# Antibody mutations at a surface of helicase IV

An arginine on a helix, within reach of both antibody chains, is the most distinctive residue of this site on helicase IV from Campylobacterales. All structures and binding effects described here are computed predictions, not laboratory measurements.

Target sequence: MGRELLCNENFINEIVKASEKSSKKEQKEDFREKFKAEYRTNDGHYVRSRAELVIANWLFTEGIAYAYEKKVPIKEDVYCDFYIPKGKIYIEFWGYVDDEAYIKRKEQKIELYKKYGLNLIEIDNDKIGNLDDYLPKELLKFGVSLNL

Starting antibody Fv: VH: DVQLQESGPSLVKPSQTLSLTCSVTGDSSTIDELSWIRKFPGNRLEYMGYVAYGGSAIYNPSLKSRISITRDTSKNQYYLDLNSVTTEDTATYYCANDNGPYWGQGTLVTVSA VL: DIVLTQSPATLSVTPGNSVSLSCRASQSVSLNLHWYQQKSHESPRLLIKAADELESGIPSRFSGSGSGTDFTLSINSVETEDFGMYFCQQAAGYIVTFGGGTKLEIK

A model of the two together, with the target as the first chain:
């Protein structure tokens, strides 16, 4: 019995619906408005970049249910890249390296996660190629173990 | 429609840096991530890595710290630098949009003294 | 890395006959397996994406099947323009990988 391709059929449908809802809630001329979600994940939905594909497929292979591009439940109108219901963990991939406006928005977003006491895992270029070493430790900090 | 074209030297000496440019023309707004692939003599294909529009890059571990893939979005150009080349780096180099289907026509680079 | 093993290495066929090309992955790639054709002095041409989705402009004699680790490209009634190299590609992992290729040649 390999890793479950379908942790929950209803949950997979919820992931697809959340992704579609997030796409319809486009709010500015940023990465989400410029680029289509055309990278197909192993669990059958679409993300906007290979980095996001790598993260999504890692979570799926490890049997971790997640939502893509979920609205963060705070006063401000912001979206996370991934949300893990188990542990209530938000994941942000920081892909832009030389855009001052992006860096400022990143810093503002991090402050919002701190302000509301939300569980945040940050992934950048240094981490994206080494998720097997990085993500298990970060998930455990928030009570998610890969060997439950 | 999008067109990709590789350019750069066709001959590089061992220990030097191989530098190639990929120029994107046409509806370039549809290229969000660009990858470099090379084909060795004997028809073996190797994915070298990619760079996203925002500048993040993923590199094949087999190339370790020898590779750099960058871009200049104002020029619609993408760059490949491969340091410390040897004759084993002789290949046809392609740029492609990472999720397909657009590929450049390829450029043969020979590494030879 | 996810290793893709293609077989046979060379396939000789008389035009008009049908053939099947195999690609086997070292671990599951779900449906993230793509097929490319490359003729001499040309760039690779996408034929099939996501295991079985025919790319626009590709003749319907090409079809793909499979999921997980075992994939097949089928060509019904091979035509002379079909001879060349065929590569499978997985795009599920951190690094994209290609199979070693199958050469389709005239018998």
């Amino acid at each position: 019995m390999g890793r479950e391709l379908l942790c929950n059929e209803n949950f997979i449908n919820e992931i697809v619906k959340a992704s579609e809802k997030s796409s319809k809630k486009e709010q500015k001329e940023d990465f989400r408005e410029k680029f289509k979600a055309e990278y197909r994940t192993n669990d059958g939905h679409y993300v906007r970049s290979r980095a996001e594909l790598v993260i999504a497929n890692w979570l799926f292979t490890e049997g971790i249910a997640y939502a893509y591009e979920k609205k963060v439940p705070i006063k401000e109108d912001v979206y996370c890249d991934f949300y893990i219901p188990k542990g209530k963990i938000y994941i942000e991939f920081w892909g832009y390296v030389d855009d001052e406006a992006y860096i400022k928005r990143k810093e503002q977003k991090i402050e919002l996660y701190k302000k509301y006491g939300l569980n945040l895992i940050e992934i950048d270029n240094d981490k994206i190629g080494n998720l097997d070493d990085y993500l298990p430790k970060e998930l455990l900090k928030f009570g998610v173990s890969l060997n439950l | 429609d999008v067109q990709l074209q590789e350019s750069g030297p066709s001959l590089v000496k061992p220990s030097q840096t191989l530098s190639l440019t990929c120029s994107v023309t046409g509806d370039s707004s549809t290229i969000d991530e660009l990858s470099w692939i090379r084909k060795f003599p004997g028809n073996r294909l190797e994915y070298m890595g990619y760079v996203a529009y925002g500048g993040s890059a993923i590199y094949n571990p087999s190339l370790k710290s020898r590779i750099s893939i960058t871009r200049d979005t104002s020029k619609n150009q993408y760059y490949l630098d491969l340091n410390s080349v040897t004759t084993e780096d002789t290949a046809t180099y392609y740029c492609a949009n990472d999720n397909g289907p657009y590929w450049g026509q390829g450029t043969l680079v020979t590494v030879s003294a | 890395d996810i290793v893709l093993t293609q077989s046979p290495a060379t396939l000789s066929v008389t035009p008009g006959n049908s053939v099947s090309l195999s690609c086997r992955a070292s671990q599951s790639v779900s449906l993230n397996l793509h097929w490319y054709q490359q003729k001499s002095h040309e760039s690779p041409r996408l034929l099939i994406k996501a295991a079985d989705e025919l790319e626009s402009g590709i003749p319907s004699r090409f079809s793909g099947s499979g999921s997980g680790t075992d994939f097949t490209l089928s060509i019904n009634s091979v035509e002379t323009e079909d001879f060349g190299m065929y590569f499978c590609q997985q795009a599920a992992g951190y690094i994209v990988t290609f199979g070693g290729g199958t050469k389709l040649e005239i018998k």

Antibody residues are marked HC (heavy chain) or LC (light chain), and unmarked residues belong to the target. Numbering is sequential along each chain, making the arginine Arg50. The starting antibody is the first working design.

## Design 1

HC S56I replaces a CDR-H2 serine whose backbone hydrogen-bonds to Gly95, and HC G100S replaces a CDR-H3 glycine without lasting contacts. The resulting antibody is predicted to bind more tightly than the working design, and both mutations are kept.

HC Ile56 trades the hydrogen bond for packing against Phe93, Gly95, Val97 and Asn125. Burial of this partly hydrophobic patch may explain the gain, although neither mutation is tested alone.

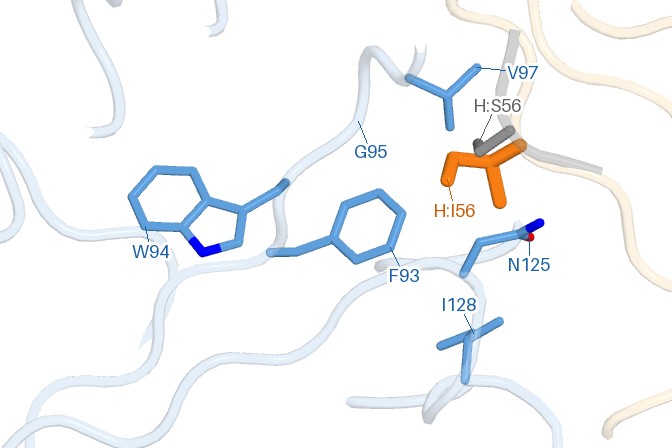
HC S56I, with the old side chain gray and the new one orange, near target Phe93, Gly95, Val97 and Asn125 in blue. In every panel, a dashed line is a polar contact in that particular model; some don't hold up in repeat predictions, and the text doesn't count them.

## Design 2

HC N99F removes an amide that bonds to the Glu38 backbone and rests on Tyr39. LC G93P replaces a CDR-L3 glycine grazing Arg50 and Val54. In this variant, the predicted hold is far weaker, and the pair is dropped.

HC Phe99 still meets Tyr39 but loses the hydrogen bond, while LC Pro93 lies against Val54. The missing bond or proline's backbone restriction could be responsible.

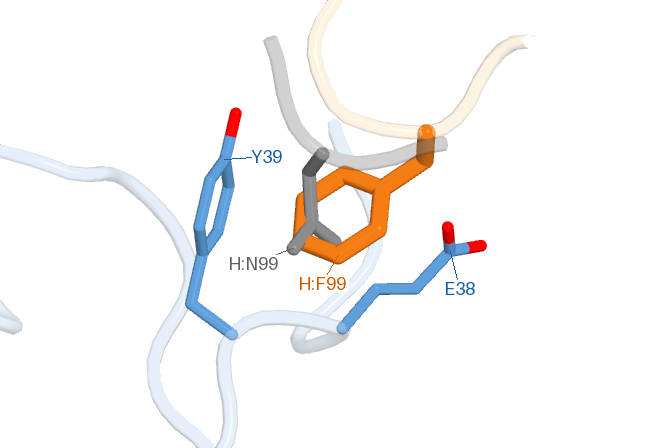
HC N99F beside Glu38 and Tyr39.

## Design 3

HC E33Q neutralizes a CDR-H1 glutamate bonded to Tyr39 and the Arg50 backbone, and HC N99G removes the side chain touching Glu38 and Tyr39. What the pair does is leave predicted binding about as it was, so the working design stands.

Both positions largely disengage, and HC Asp98 loses its salt bridge to Arg50. New hydrogen bonds, from HC Asp32 to Tyr39 and from the LC Gly93 backbone to Arg50, may compensate.

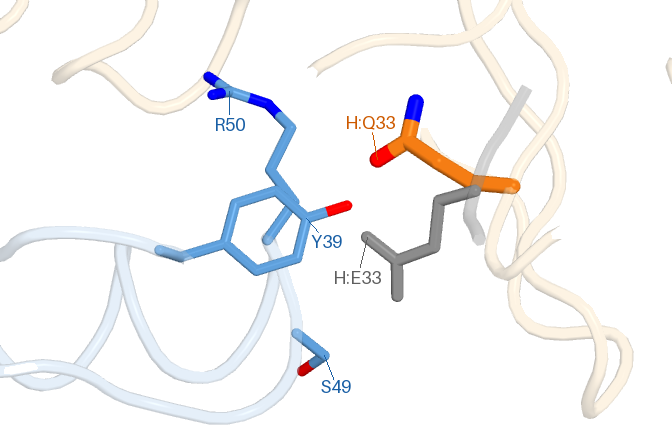
HC E33Q beside Tyr39, Ser49 and Arg50.

## Design 4

HC I31V alters a residue without lasting contacts, and HC D98N neutralizes an aspartate that bonds to Tyr39 and pairs with Arg50. The result is predicted to be about as tight a binder as the working design and is not adopted.

HC Asn98 rests on Tyr39, while Arg50 gains hydrogen bonds to the CDR-L3 backbone, which may substitute for the salt bridge.

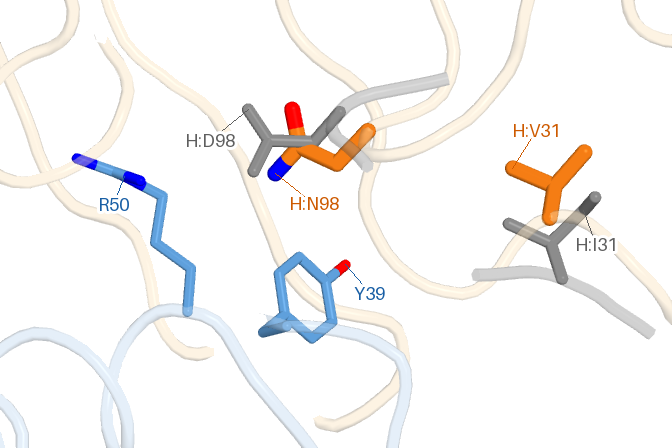
HC D98N and HC I31V, with Tyr39 and Arg50.

## Design 5

HC N99Q lengthens the amide contacting Glu38 and Tyr39, and LC A50Q extends a CDR-L2 alanine with no regular partner. In this variant, the modelled hold is stronger, and it becomes the working design.

HC Gln99 retains the backbone bond and adds packing against Glu38, while LC Gln50 reaches Arg40. The longer reach of either polar side chain may help.

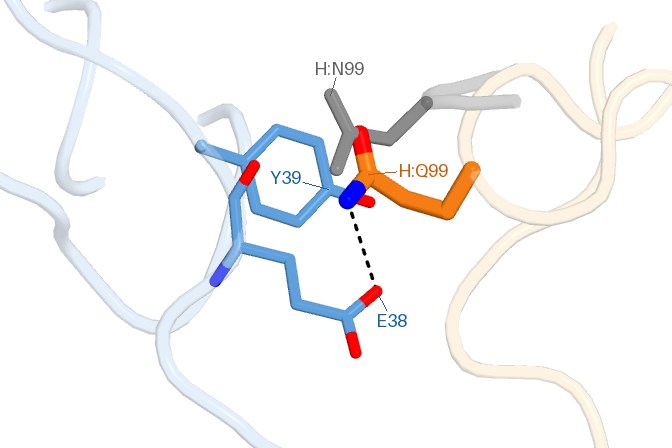
HC N99Q beside Glu38 and Tyr39.

## Design 6

HC Y50F removes the hydroxyl from a CDR-H2 tyrosine that lies against Arg50 and bonds to the Ala51 backbone. HC G54P replaces a glycine whose backbone bonds to that of Val97. What they do is sharply reduce predicted binding, and both are discarded.

No reliable complex emerges, so the cause is uncertain. Proline lacks a backbone NH and may distort the loop.

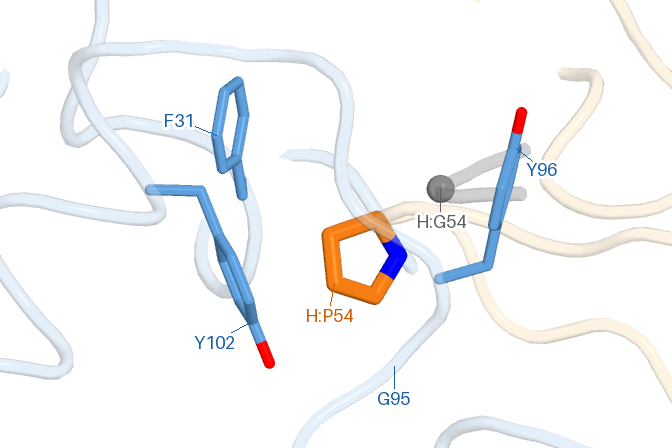
HC G54P, with Phe31, Gly95, Tyr96 and Tyr102.

## Design 7

HC E33R reverses the charge beside Tyr39 and Arg50, and LC A92L enlarges a CDR-L3 residue whose backbone bonds to Asn57. The resulting antibody is predicted to be a far looser binder and is set aside.

Its placement on the target is uncertain. Repulsion from Arg50 and crowding by the leucine are both possible causes.

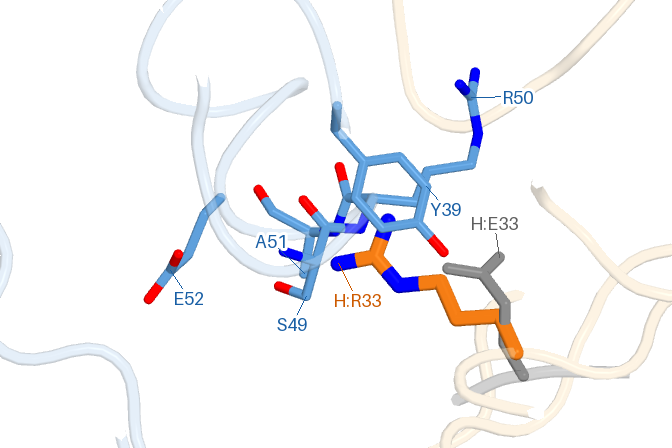
HC E33R laid onto the earlier design's pose, near Tyr39, Arg50 and Glu52.

## Design 8

HC I56V shortens the side chain on the Phe93 patch, and LC I95V shortens a CDR-L3 residue grazing Arg50. In this variant, the predicted hold is essentially unchanged, and neither mutation is kept.

HC Val56 loses Val97 but retains Phe93, Gly95 and Asn125, which may be coverage enough. LC Val95 remains peripheral.

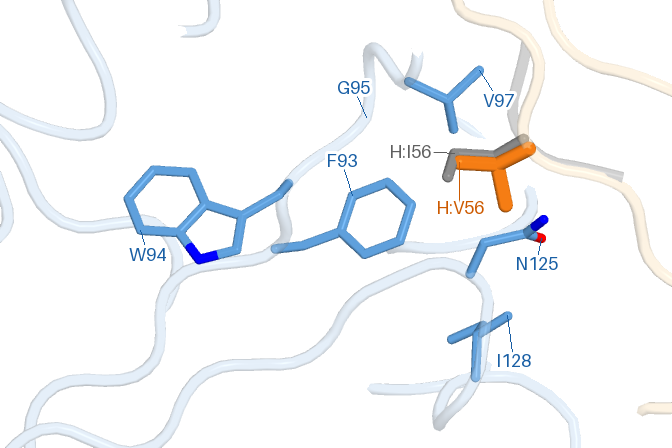
HC I56V near Phe93, Gly95, Val97 and Asn125.

## Design 9

LC G93F adds a ring where the backbone now bonds to Arg50, and LC I95L reshapes the side chain grazing that arginine. What the pair does is boost predicted binding, giving a new working design.

LC Phe93 preserves the bond and adds packing against helical Asn57, a plausible source of the gain. LC Leu95 hardly meets the target, but may also contribute.

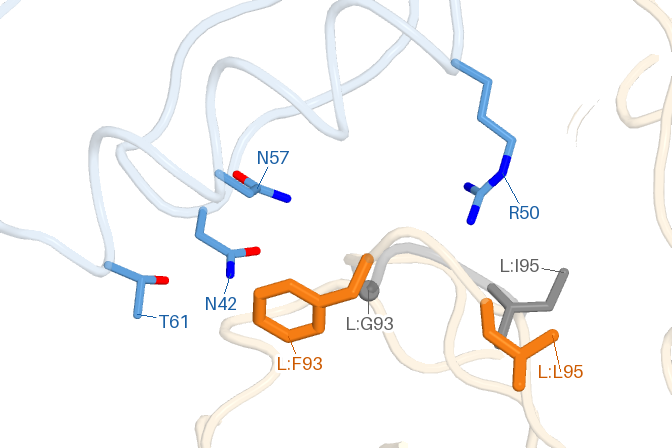
LC G93F and LC I95L, with Arg50, Asn57 and Thr61.

## Design 10

HC Y50D replaces the tyrosine contacting Arg50 and Ala51, and HC I56F enlarges the residue on the Phe93 patch. The result is expected to bind about as tightly as the working design, which is retained.

HC Asp50 forms a salt bridge with Arg50, and HC Phe56 spreads to Ala51, Asp124 and Ile128. Lost hydrogen bonds to Ala51, Asn125 and Arg50 may offset these gains.

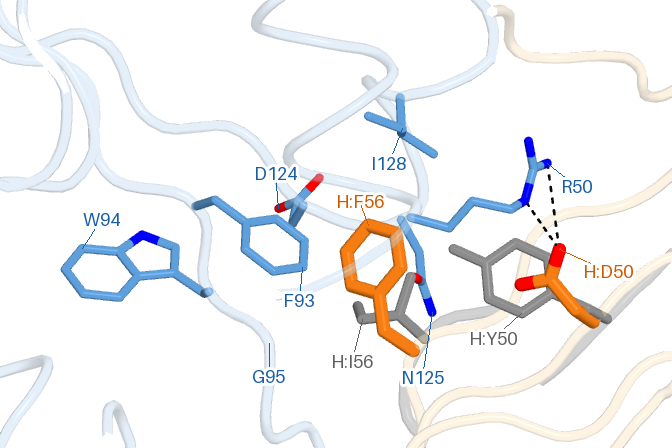
HC I56F and HC Y50D, with Arg50, Phe93, Asn125 and Ile128.

## Design 11

LC Q50A removes the glutamine resting on Arg40, and LC V96A trims a CDR-L3 valine at the fringe of Arg50. In this variant, the computed hold is far weaker, and both mutations are rejected.

No dependable binding mode is found. Loss of Arg40 packing, or of the valine's support for its loop, could be involved.

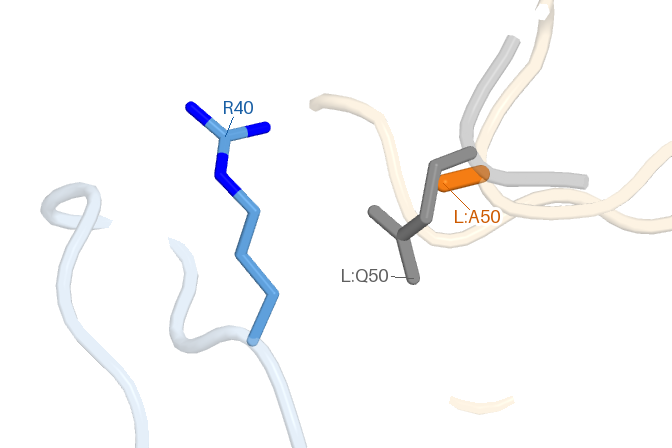
LC Q50A beside Arg40.

## Design 12

HC E33I removes the carboxylate bonded to Tyr39, and HC Y53M replaces a CDR-H2 ring lying against Lys34, Phe35 and Tyr96. What they do is reduce predicted binding, so neither is kept.

HC Ile33 touches Arg50 but cannot bond to Tyr39, and HC Met53 retains only Phe35. This broad, partly aromatic surface may suit a ring better, although the effects are not separated.

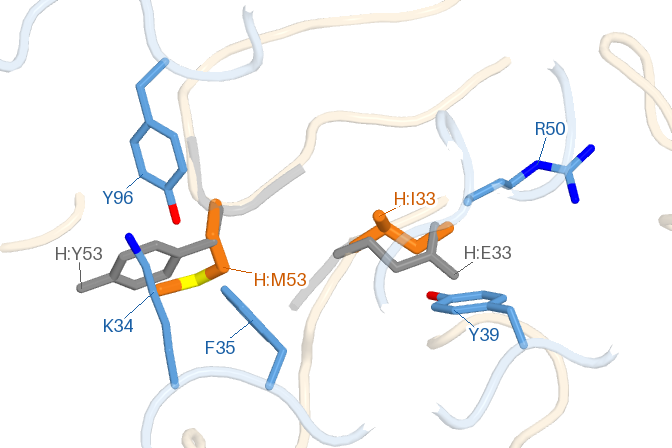
HC Y53M and HC E33I, with Lys34, Phe35, Tyr39, Arg50 and Tyr96.

## Design 13

HC T30S removes a methyl group from a CDR-H1 residue touching Phe35, and LC L95I restores isoleucine at the edge of Arg50. The resulting antibody is predicted to bind more loosely and is dropped.

HC Ser30 only brushes Lys34 and Phe35, and LC Ile95 makes no lasting contact. Thinner packing against Phe35 is one plausible cause.

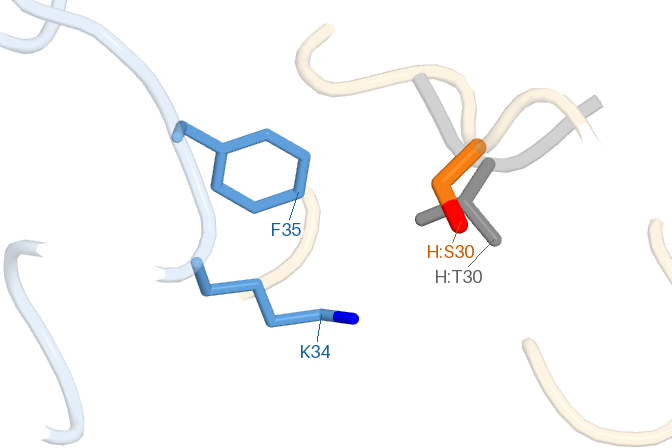
HC T30S beside Lys34 and Phe35.

## Design 14

HC D32T replaces a CDR-H1 aspartate that touches Phe35 and bonds to Tyr39. LC Y94F removes the hydroxyl from a ring resting on Ile128 and Gly129. In this variant, the predicted hold is weaker, and the working design stands.

HC Thr32 keeps Phe35 but loses Tyr39, whereas LC Phe94 keeps its packing and gains a backbone bond to Arg50. Other HC contacts with Lys34, Phe35 and Ala51 also lapse, tentatively implicating the heavy chain.

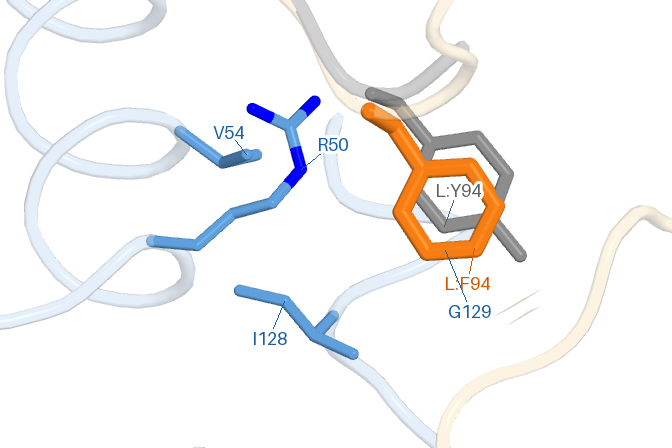
LC Y94F, with Arg50, Val54, Ile128 and Gly129.

## Design 15

LC S30R replaces a CDR-L1 serine bonded to the Asn42 backbone, and LC F93V removes the ring against Asn57. What the pair does is greatly reduce predicted binding, and it is discarded.

LC Arg30 touches Asn42 and Phe60 without the hydrogen bond, while LC Val93 only skims Arg50 and Val54. Either change could loosen the light chain's fit.

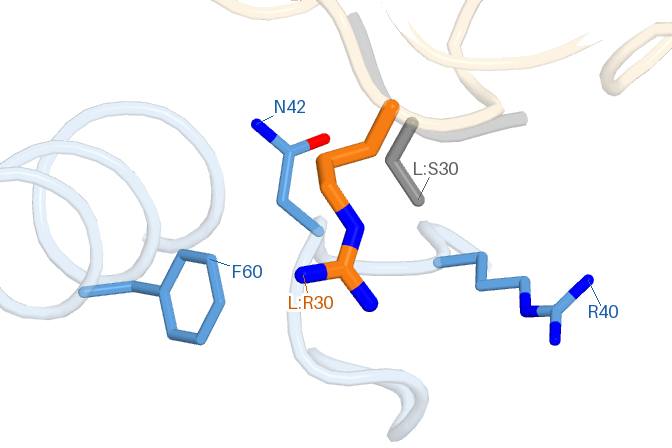
LC S30R near Arg40, Asn42 and Phe60.

## Design 16

LC L31N replaces a CDR-L1 leucine lying against Arg40, and LC F93T replaces the phenylalanine contacting Asn57 and Arg50. The result is predicted to be a far looser binder and is not kept.

LC Thr93 retains the backbone bond to Arg50 but loses Asn57, and LC Asn31 scarcely reaches Arg40. This suggests that packing matters at one or both positions.

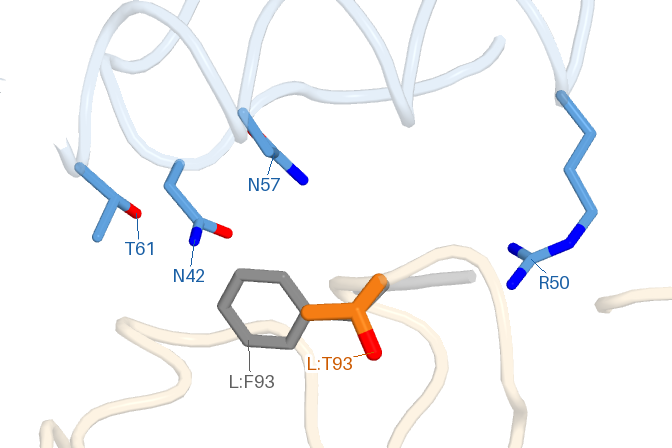
LC F93T near Arg50, Asn57 and Thr61.

## The final design and the target's preferences

Design 9 is the best overall and is predicted to bind far better than the start, with a confidently modelled interface. It carries HC S56I, HC N99Q, HC G100S, LC A50Q, LC G93F and LC I95L.

Final sequence: VH: DVQLQESGPSLVKPSQTLSLTCSVTGDSSTIDELSWIRKFPGNRLEYMGYVAYGGIAIYNPSLKSRISITRDTSKNQYYLDLNSVTTEDTATYYCANDQSPYWGQGTLVTVSA VL: DIVLTQSPATLSVTPGNSVSLSCRASQSVSLNLHWYQQKSHESPRLLIKQADELESGIPSRFSGSGSGTDFTLSINSVETEDFGMYFCQQAAFYLVTFGGGTKLEIK

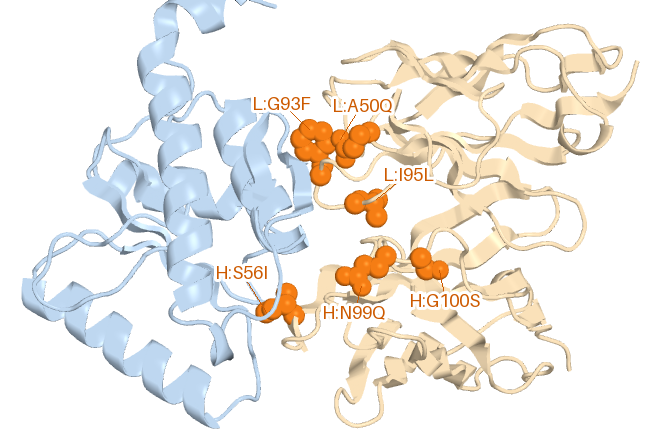
The final complex, with the target pale blue, the antibody pale orange and the mutated side chains as orange spheres.

Because the mutations come in pairs, preferences at single positions are inferences. In the heavy chain, the predictions favor a hydrophobic residue at HC 56 on the Phe93 patch, HC Thr30 and aromatic HC Tyr53 around Phe35, and HC Asp32 as a hydrogen-bond partner for Tyr39. In the light chain, they favor a ring at LC 93 against Asn57, LC Leu31 and LC Gln50 along Arg40, and small, polar LC Ser30 at Asn42.

Arg50 is held by HC Tyr50 and the CDR-L3 backbone, and a salt bridge to it shows no clear advantage. The predictions disfavor designs with proline at HC 54 or LC 93, arginine at HC 33 or LC 30, or reduced packing against Phe35, Arg40 and Asn57.